An arginine on a target loop stands out at this site, offering a positive charge beside a helical surface rich in leucines. The target is a DUF2294 domain-containing protein from an unclassified cyanobacterium, possibly just one domain of it, and the binder is a 116-residue nanobody. Every structure and binding verdict here comes from computation, and none from experiment.

Target sequence: MDTNEVELSRSQIPAFPTREQLESTLSRHVQSLYASLLGQQPDDTTCQLLDTRLAFFLENAITQPERLLFESDRKELAQQVRSSLDEILQPRLQALIEAMVNVSVCDLLTSAQLETRRISIIAILAERPKTNNSPNQQID

Starting nanobody: QVQLQESGGGLVQAGGSLRLSCAASGNISGILLMGWYRQAPGKEREFVAGIIRGEEVYADSVKGRFTISRDNAKNTVYLQMNSLKPEDTAVYYCAAQDLLEVRAYWGQGTQVTVSS

The two are predicted to dock like this:
């Protein structure tokens, strides 16, 4: 009785997420991290997982002071502010991603376009995250 | 953590002046920006003025009328608001962007009302 209940509970410990569930969870947490920095949410945050790569795209994710600096021809200061924010964000973003995908991040690339107010993030993973998707549609 | 304390809001006639102050306390070593946002009813919160890396930055709508200044000994920023217009009516929030916690901190807000 006890052993069977424990094993049944362990074998029913949640299956891995689908790729889509993982992408949704990642999008929400990355949006929350950037929203806390901005004081309001980005307009849109999306995530796509392809093999060992994650891509995030954040719309309207540049702070208002950064935009004003860029638009008022103080672009060098705007870039210095962005660089400072990115230095601090990068380890937090890495830790957040690793916690959710349960594999190591090998490389993390962040780019901001101040003119269009977009941020892109590419994470290179050490291996595929475990997901509960069908293995096969592309192969046949 | 950072705590922000605002003061100085109130009711004033158009053309008048007010001075807001915001004192920061707590672990302030990582503050990148300190300044002011405002929010009028039915509108999004908008940046007004701030000090970033020692440089003053102003929204276009307030340039020439508002002046931001900082007393480093008191960790306090001041917003001198001159030539106030009814369009300046809003709740004014002190804000600090903190690199250590990767977050913005906000005061409770202070109402500024400019009557015609």
């Amino acid at each position: 009785m006890d052993t069977n209940e424990v094993e049944l509970s362990r074998s029913q410990i949640p299956a891995f997420p689908t790729r889509e569930q993982l992408e949704s969870t990642l999008s929400r947490h990355v949006q929350s991290l950037y929203a806390s920095l901005l004081g309001q949410q980005p307009d849109d945050t999306t995530c796509q997982l392809l093999d060992t790569r994650l891509a995030f795209f954040l719309e309207n994710a540049i702070t208002q002071p950064e935009r004003l600096l860029f638009e008022s021809d103080r672009k060098e200061l705007a870039q210095q502010v962005r660089s400072s924010l990115d230095e601090i964000l990068q380890p937090r973003l890495q830790a957040l991603i690793e916690a959710m995908v349960n594999v190591s991040v090998c490389d993390l690339l962040t780019s901001a376009q101040l003119e269009t107010r977009r941020i892109s993030i590419i994470a290179i993973l050490a291996e595929r995250p475990k997901t509960n998707n069908s293995p096969n549609q592309q192969i046949d | 953590q950072v705590q922000l304390q605002e003061s100085g809001g109130g009711l004033v006639q158009a053309g008048g002046s007010l001075r807001l102050s915001c004192a920061a306390s707590g672990n302030i070593s990582g503050i990148l920006l300190m300044g002011w946002y405002r929010q009028a009813p039915g509108k999004e919160r908008e940046f007004v003025a701030g000090i970033i890396r020692g440089e003053e930055v102003y929204a276009d709508s307030v340039k020439g009328r508002f002046t931001i200044s900082r007393d480093n000994a008191k960790n306090t920023v001041y917003l001198q608001m001159n030539s106030l217009k009814p369009e300046d009516t809003a709740v004014y929030y002190c804000a600090a962007q903190d690199l250590l916690e990767v977050r913005a901190y906000w005061g409770q807000g202070t109402q500024v009302t400019v009557s015609s």

Numbering runs sequentially along each chain, with no antibody scheme. The loop arginine is the target's R74, which forms a salt bridge with the binder's E55 in CDR2. The binder's framework residue F47 rests against target Q64, P65 and L68, while CDR3 reaches from target S36 and L37 across to I88 and R92. Each mutant is built on and compared with the template, meaning the best design so far.

Q: Is the double mutant V102T, A104E affinity-enhancing, affinity-reducing or neutral?

A: Strongly affinity-reducing, by prediction. In the template's CDR3, V102 nestles among target L37, I88, L89 and R92, and the backbones of V102 and A104 both hydrogen bond to target S36. The mutant yields no reliable bound structure. A hydroxyl among greasy side chains could be costly, as could a new charge near the target's backbone, but the two effects cannot be separated. The template stays.

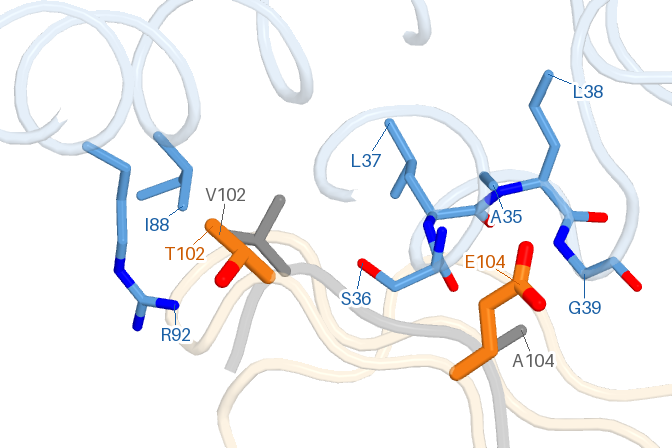
V102T and A104E laid onto the template's pose near target S36, L37, I88 and R92, with old side chains gray, new ones orange and target residues blue. In every panel, a dashed line is a polar contact in that particular model; the description keeps to bonds found in a majority of the models.

Q: Does E56Y hurt or help binding?

A: Neither, in the model. This CDR2 position hydrogen bonds to target R74 through its backbone, which tyrosine does just as glutamate does. The side chain seems to matter little. The binder's V102 loses touch with target L89, and the substitution is not kept.

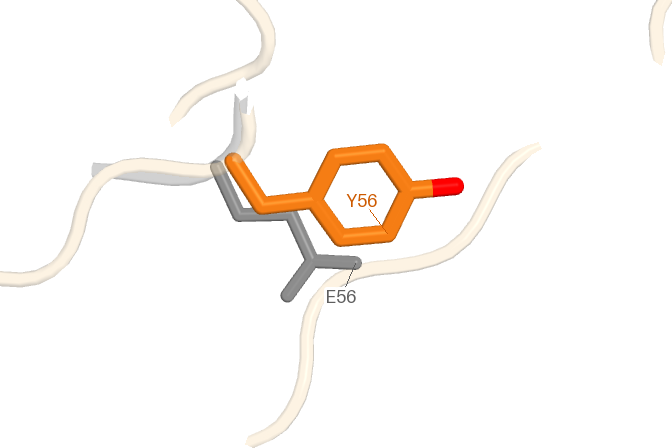
E56Y, with no target residue near enough to be drawn.

Q: Would V102A help or hurt the interaction?

A: It is predicted to help. Alanine keeps the contact with target I88 but gives up valine's contacts with L37, L89 and R92, along with the backbone bond to S36. These losses do not explain a gain, though a smaller side chain may let CDR3 settle with less crowding. V102A enters the template.

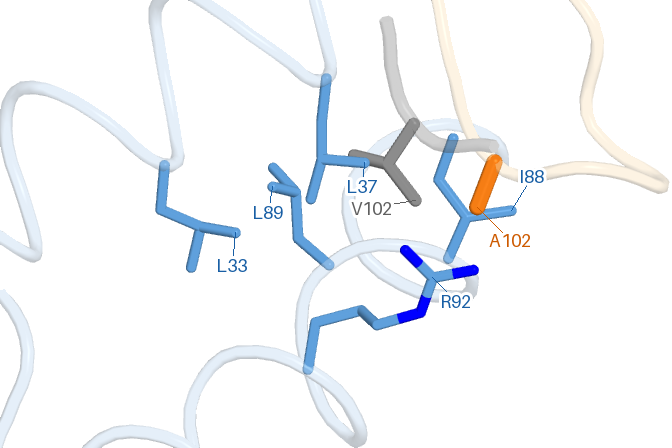
V102A beside target L37, I88, L89 and R92.

Q: How would you classify E101K?

A: As affinity-reducing in the prediction. The binder's E101, in CDR3, only grazes target R92, whereas lysine gains a backbone hydrogen bond to it. That bond needs no particular side chain, and placing a positive charge near an arginine may cost more than the bond returns. E101 stays.

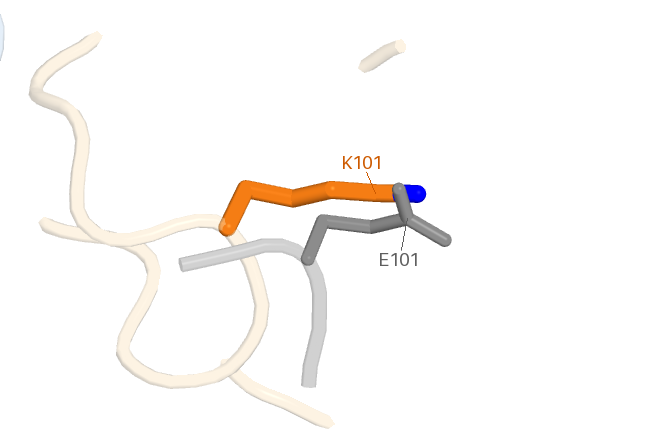
E101K, with no target residue within drawing distance.

Q: Do L33I and R53M together hurt or help?

A: They hurt badly, as modelled. In CDR1, position 33 trades its contact with target P65 for one with V81. In CDR2, methionine keeps arginine's contact with target L77 and adds Q80 and V81, but cannot replace its hydrogen bond to S84. The binder's I52 gains target L69, while L32 and L99 lose target L85 and I88, respectively. The lost bond and the shifted packing are both plausible causes, and neither substitution is kept.

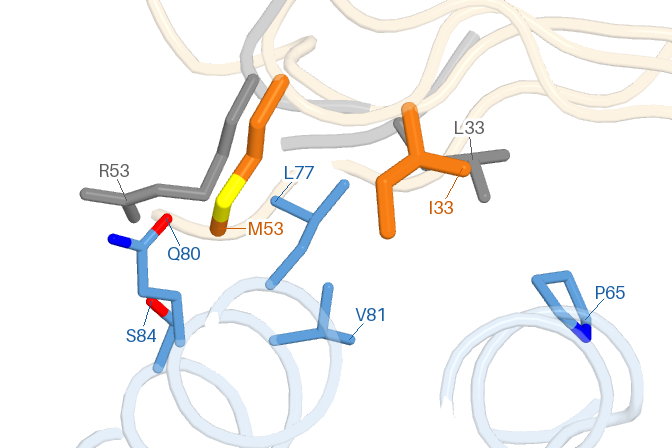
L33I and R53M with target P65, L77, Q80, V81 and S84.

Q: Would R53K with V57I help or hurt?

A: The pair is expected to help. Lysine preserves the contact with target L77 and the hydrogen bond to S84, and also lies along Q80 and V81. It seems to suit a spot that takes both a greasy stem and a polar tip. Also in CDR2, isoleucine touches target P65 and L69 where valine touches L68 and L69. The binder's A102 loses target I88. Neither substitution can claim the gain alone, and both join the template.

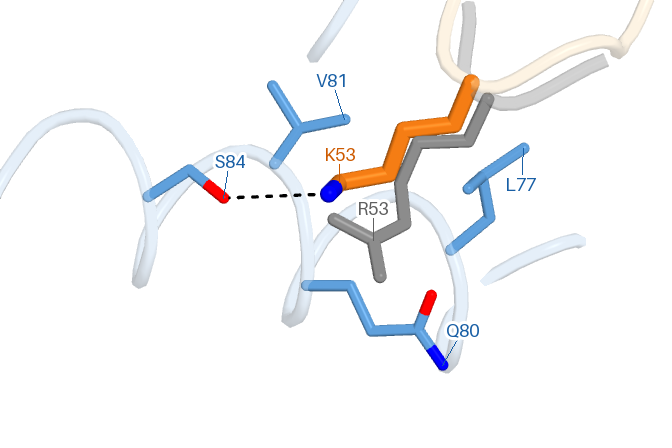
R53K against target L77, Q80, V81 and S84.

Q: Does L99F enhance affinity, reduce it or leave it alone?

A: It greatly reduces predicted affinity. The binder's L99, in CDR3, lies against target S84 and I88. Phenylalanine leaves I88 and sits against V81, S84 and L85, while the binder's L32 loses L85 and K53 loses Q80 and V81. The ring appears to displace its neighbours from surface they already cover. Leucine is retained.

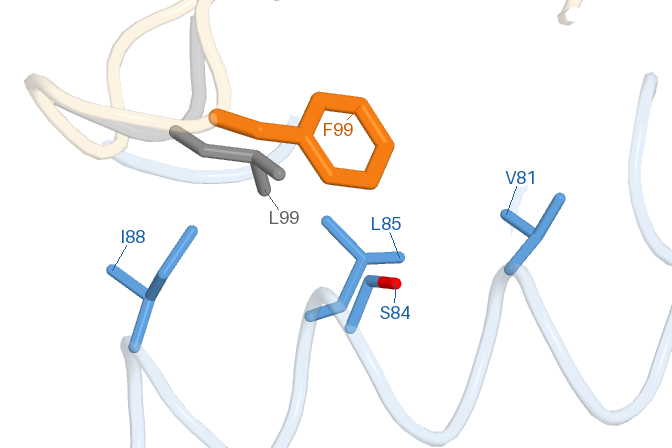
L99F with target V81, S84, L85 and I88.

Q: Does combining L33N and I57L hurt or help?

A: The computed binding suffers heavily. Asparagine at 33 gives up target P65 and finds no stable partner, whereas leucine at 57 keeps P65 and L69 and adds L68. The binder's I52 moves from target V81 to P65, L32 loses L85, and L99 loses S84. A polar group in this hydrophobic patch is a reasonable suspect, but I57L may share the blame. The template is unchanged.

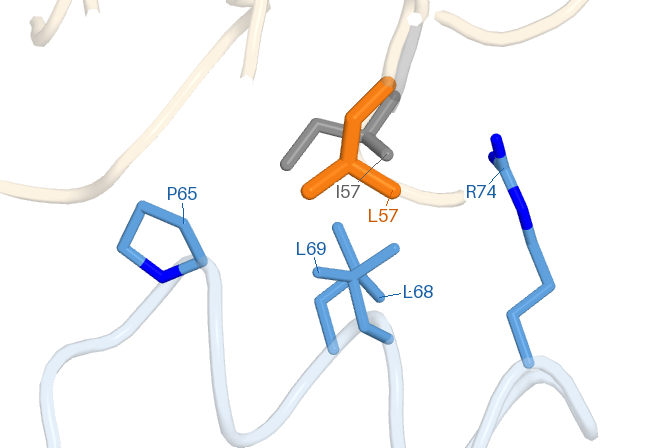
I57L near target P65, L68, L69 and R74.

Q: Would A102E plus R103Y help or hurt the interaction?

A: They are predicted to hurt a great deal. In the current template, A102 rests against target R92 and R103 just brushes target S36 and L37. The mutant has no dependable placement on the target, so its contacts are unknown. Glutamate might seem a partner for R92, but it is also large and charged for a spot bordered by L37 and I88. Tyrosine's share is unresolved, and both are dropped.

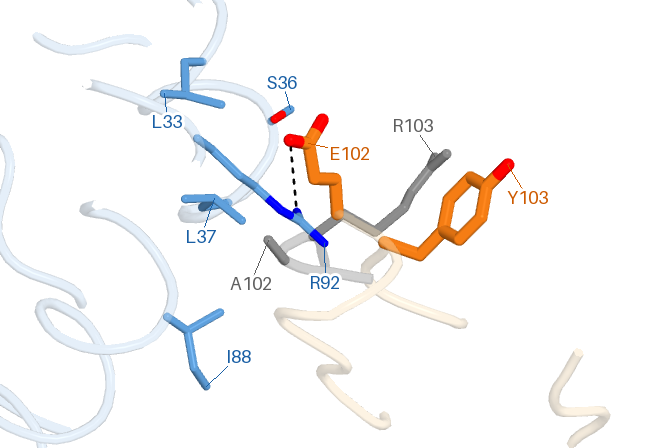
A102E and R103Y near target S36, L37, I88 and R92.

Q: How does A59F classify?

A: Neutral, according to the model. Alanine at this CDR2 position hardly reaches target L68, and phenylalanine makes proper contact. The added packing brings no clear benefit, perhaps because the binder's F47 already covers that leucine. A59 remains.

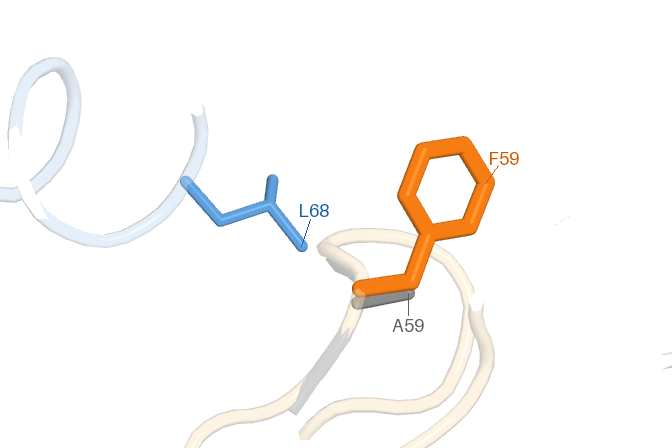
A59F beside target L68.

Q: Does D98E hurt or help?

A: It hurts predicted binding severely. Aspartate in CDR3 only skims target L37, and glutamate makes no lasting contact. Elsewhere, the binder's I57 loses target P65 and A102 loses R92. Since the charge is unchanged, the shorter side chain may be needed to hold the loop's shape. D98 stays.

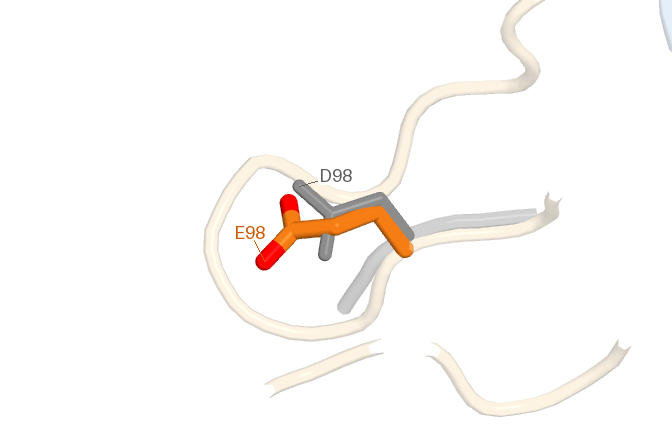
D98E, with no target residue close enough to appear.

Q: Would A104H help or hurt?

A: Help, by the calculation. Histidine keeps alanine's backbone-to-backbone hydrogen bond with target S36 and adds contact with L38 and G39. Glycine has no side chain, which probably leaves room for a flat, largely uncharged ring at this edge of the site. A104H is carried into the template.

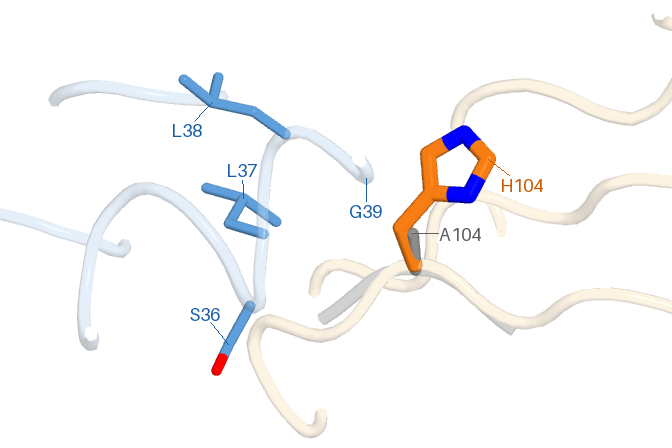
A104H with target S36, L37, L38 and G39.

Q: Is R103P affinity-enhancing, affinity-reducing or neutral?

A: Sharply affinity-reducing, as computed. Arginine has only glancing contact with target S36 and L37, yet with proline no trustworthy complex emerges. Proline restricts the backbone and removes its amide hydrogen, which could distort CDR3 right beside H104's bond to target S36. R103 is kept.

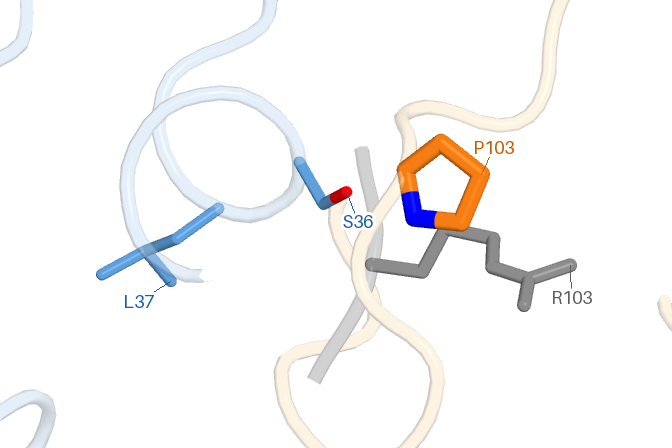
R103P near target S36 and L37.

Q: Does L99I hurt or help binding?

A: It hurts in the prediction. Leucine now sits against target S84, L85 and I88, all of which isoleucine merely brushes. The two are the same size, but isoleucine branches closer to the backbone and seems to fill the space less well. Taken with L99F, this suggests that hydrophobicity alone is not enough here. L99 stays.

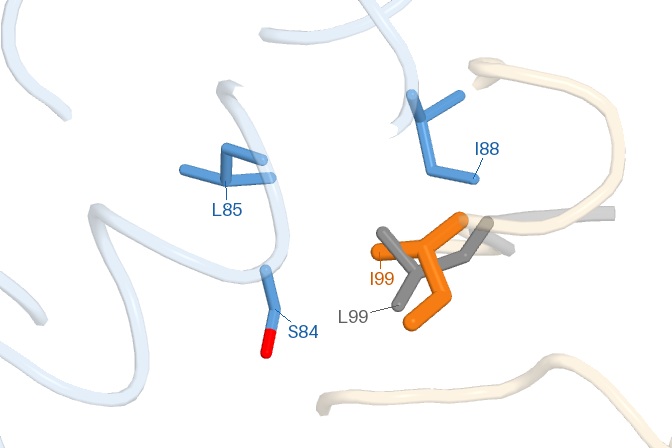
L99I facing target S84, L85 and I88.

Q: Would E55Y help or hurt the interaction?

A: It is expected to hurt. Tyrosine still touches target L77 and leans against R74, but the salt bridge is gone. So are the hydrogen bonds from the binder's R45 to target Q64, from K53 to S84 and from E56 to R74. The charge pair may help position this whole side of the binder, and E55 is retained.

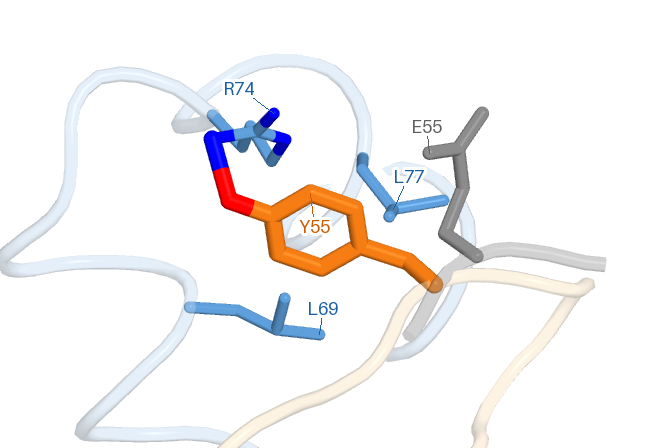
E55Y with target L69, R74 and L77.

Q: How would you classify L32I combined with R103K?

A: As lowering the modelled affinity. Isoleucine at 32, in CDR1, loses leucine's hold on target L85. Lysine at 103 grazes only target L37, where arginine also grazes S36. The binder's A102 regains target I88, but K53 loses Q80, V81 and its bond to S84. Weaker packing along that helix may be the cause, although neither substitution is tested alone. Both are discarded.

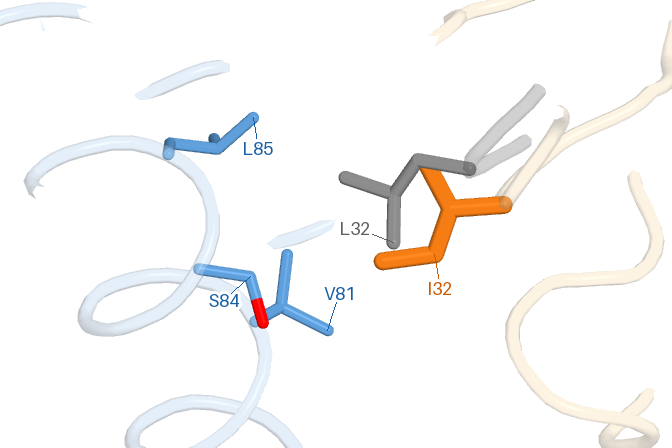
L32I near target V81, S84 and L85.

The best design carries R53K, V57I, V102A and A104H. It is predicted to bind far better than the starting nanobody, with a confidently modelled interface.

Final nanobody: QVQLQESGGGLVQAGGSLRLSCAASGNISGILLMGWYRQAPGKEREFVAGIIKGEEIYADSVKGRFTISRDNAKNTVYLQMNSLKPEDTAVYYCAAQDLLEARHYWGQGTQVTVSS

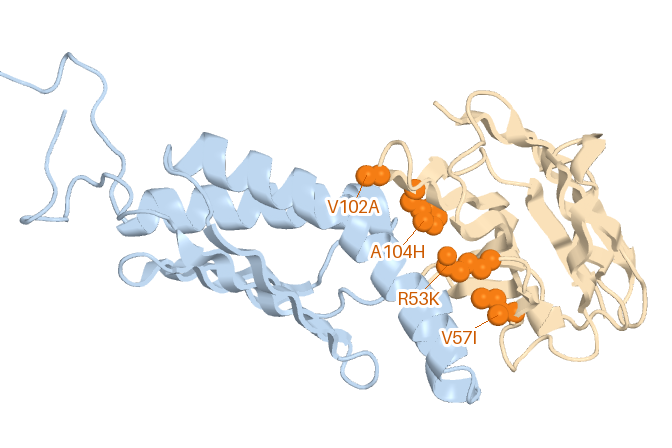
The whole final complex, with the target pale blue, the binder pale orange and the side chains that differ from the start as orange spheres.

Q: What does this target want from a binder?

A: The predictions favor well-fitted hydrophobic side chains along its helices. Binder L32 covers target L85, L99 covers S84, L85 and I88, and I52 meets V81. Binder L33, F47 and I57 gather around target P65, with F47 reaching L68 and I57 reaching L69.

Among the polar contacts, they favor an acid at binder position 55 for target R74, and a long side chain at 53 that can lie along the helix and bond to S84. Hydrogen bonds involving backbone atoms tie the binder to target S36, L37, Q64, R74 and R92. In CDR3, the preferred residues are a small alanine at 102 and a histidine at 104, over target L38 and G39, with D98, E101 and R103 left as they are.

The predictions argue against a ring or an early branch at 99, a longer acid at 98, a positive charge at 101, proline at 103 and loss of the salt bridge at 55. Replacing L32 or L33, or putting polar residues at 102 or an acid at 104, also looks risky, though that evidence comes only from double mutants. Aromatic rings at 56 and 59 are tolerated but bring no predicted gain.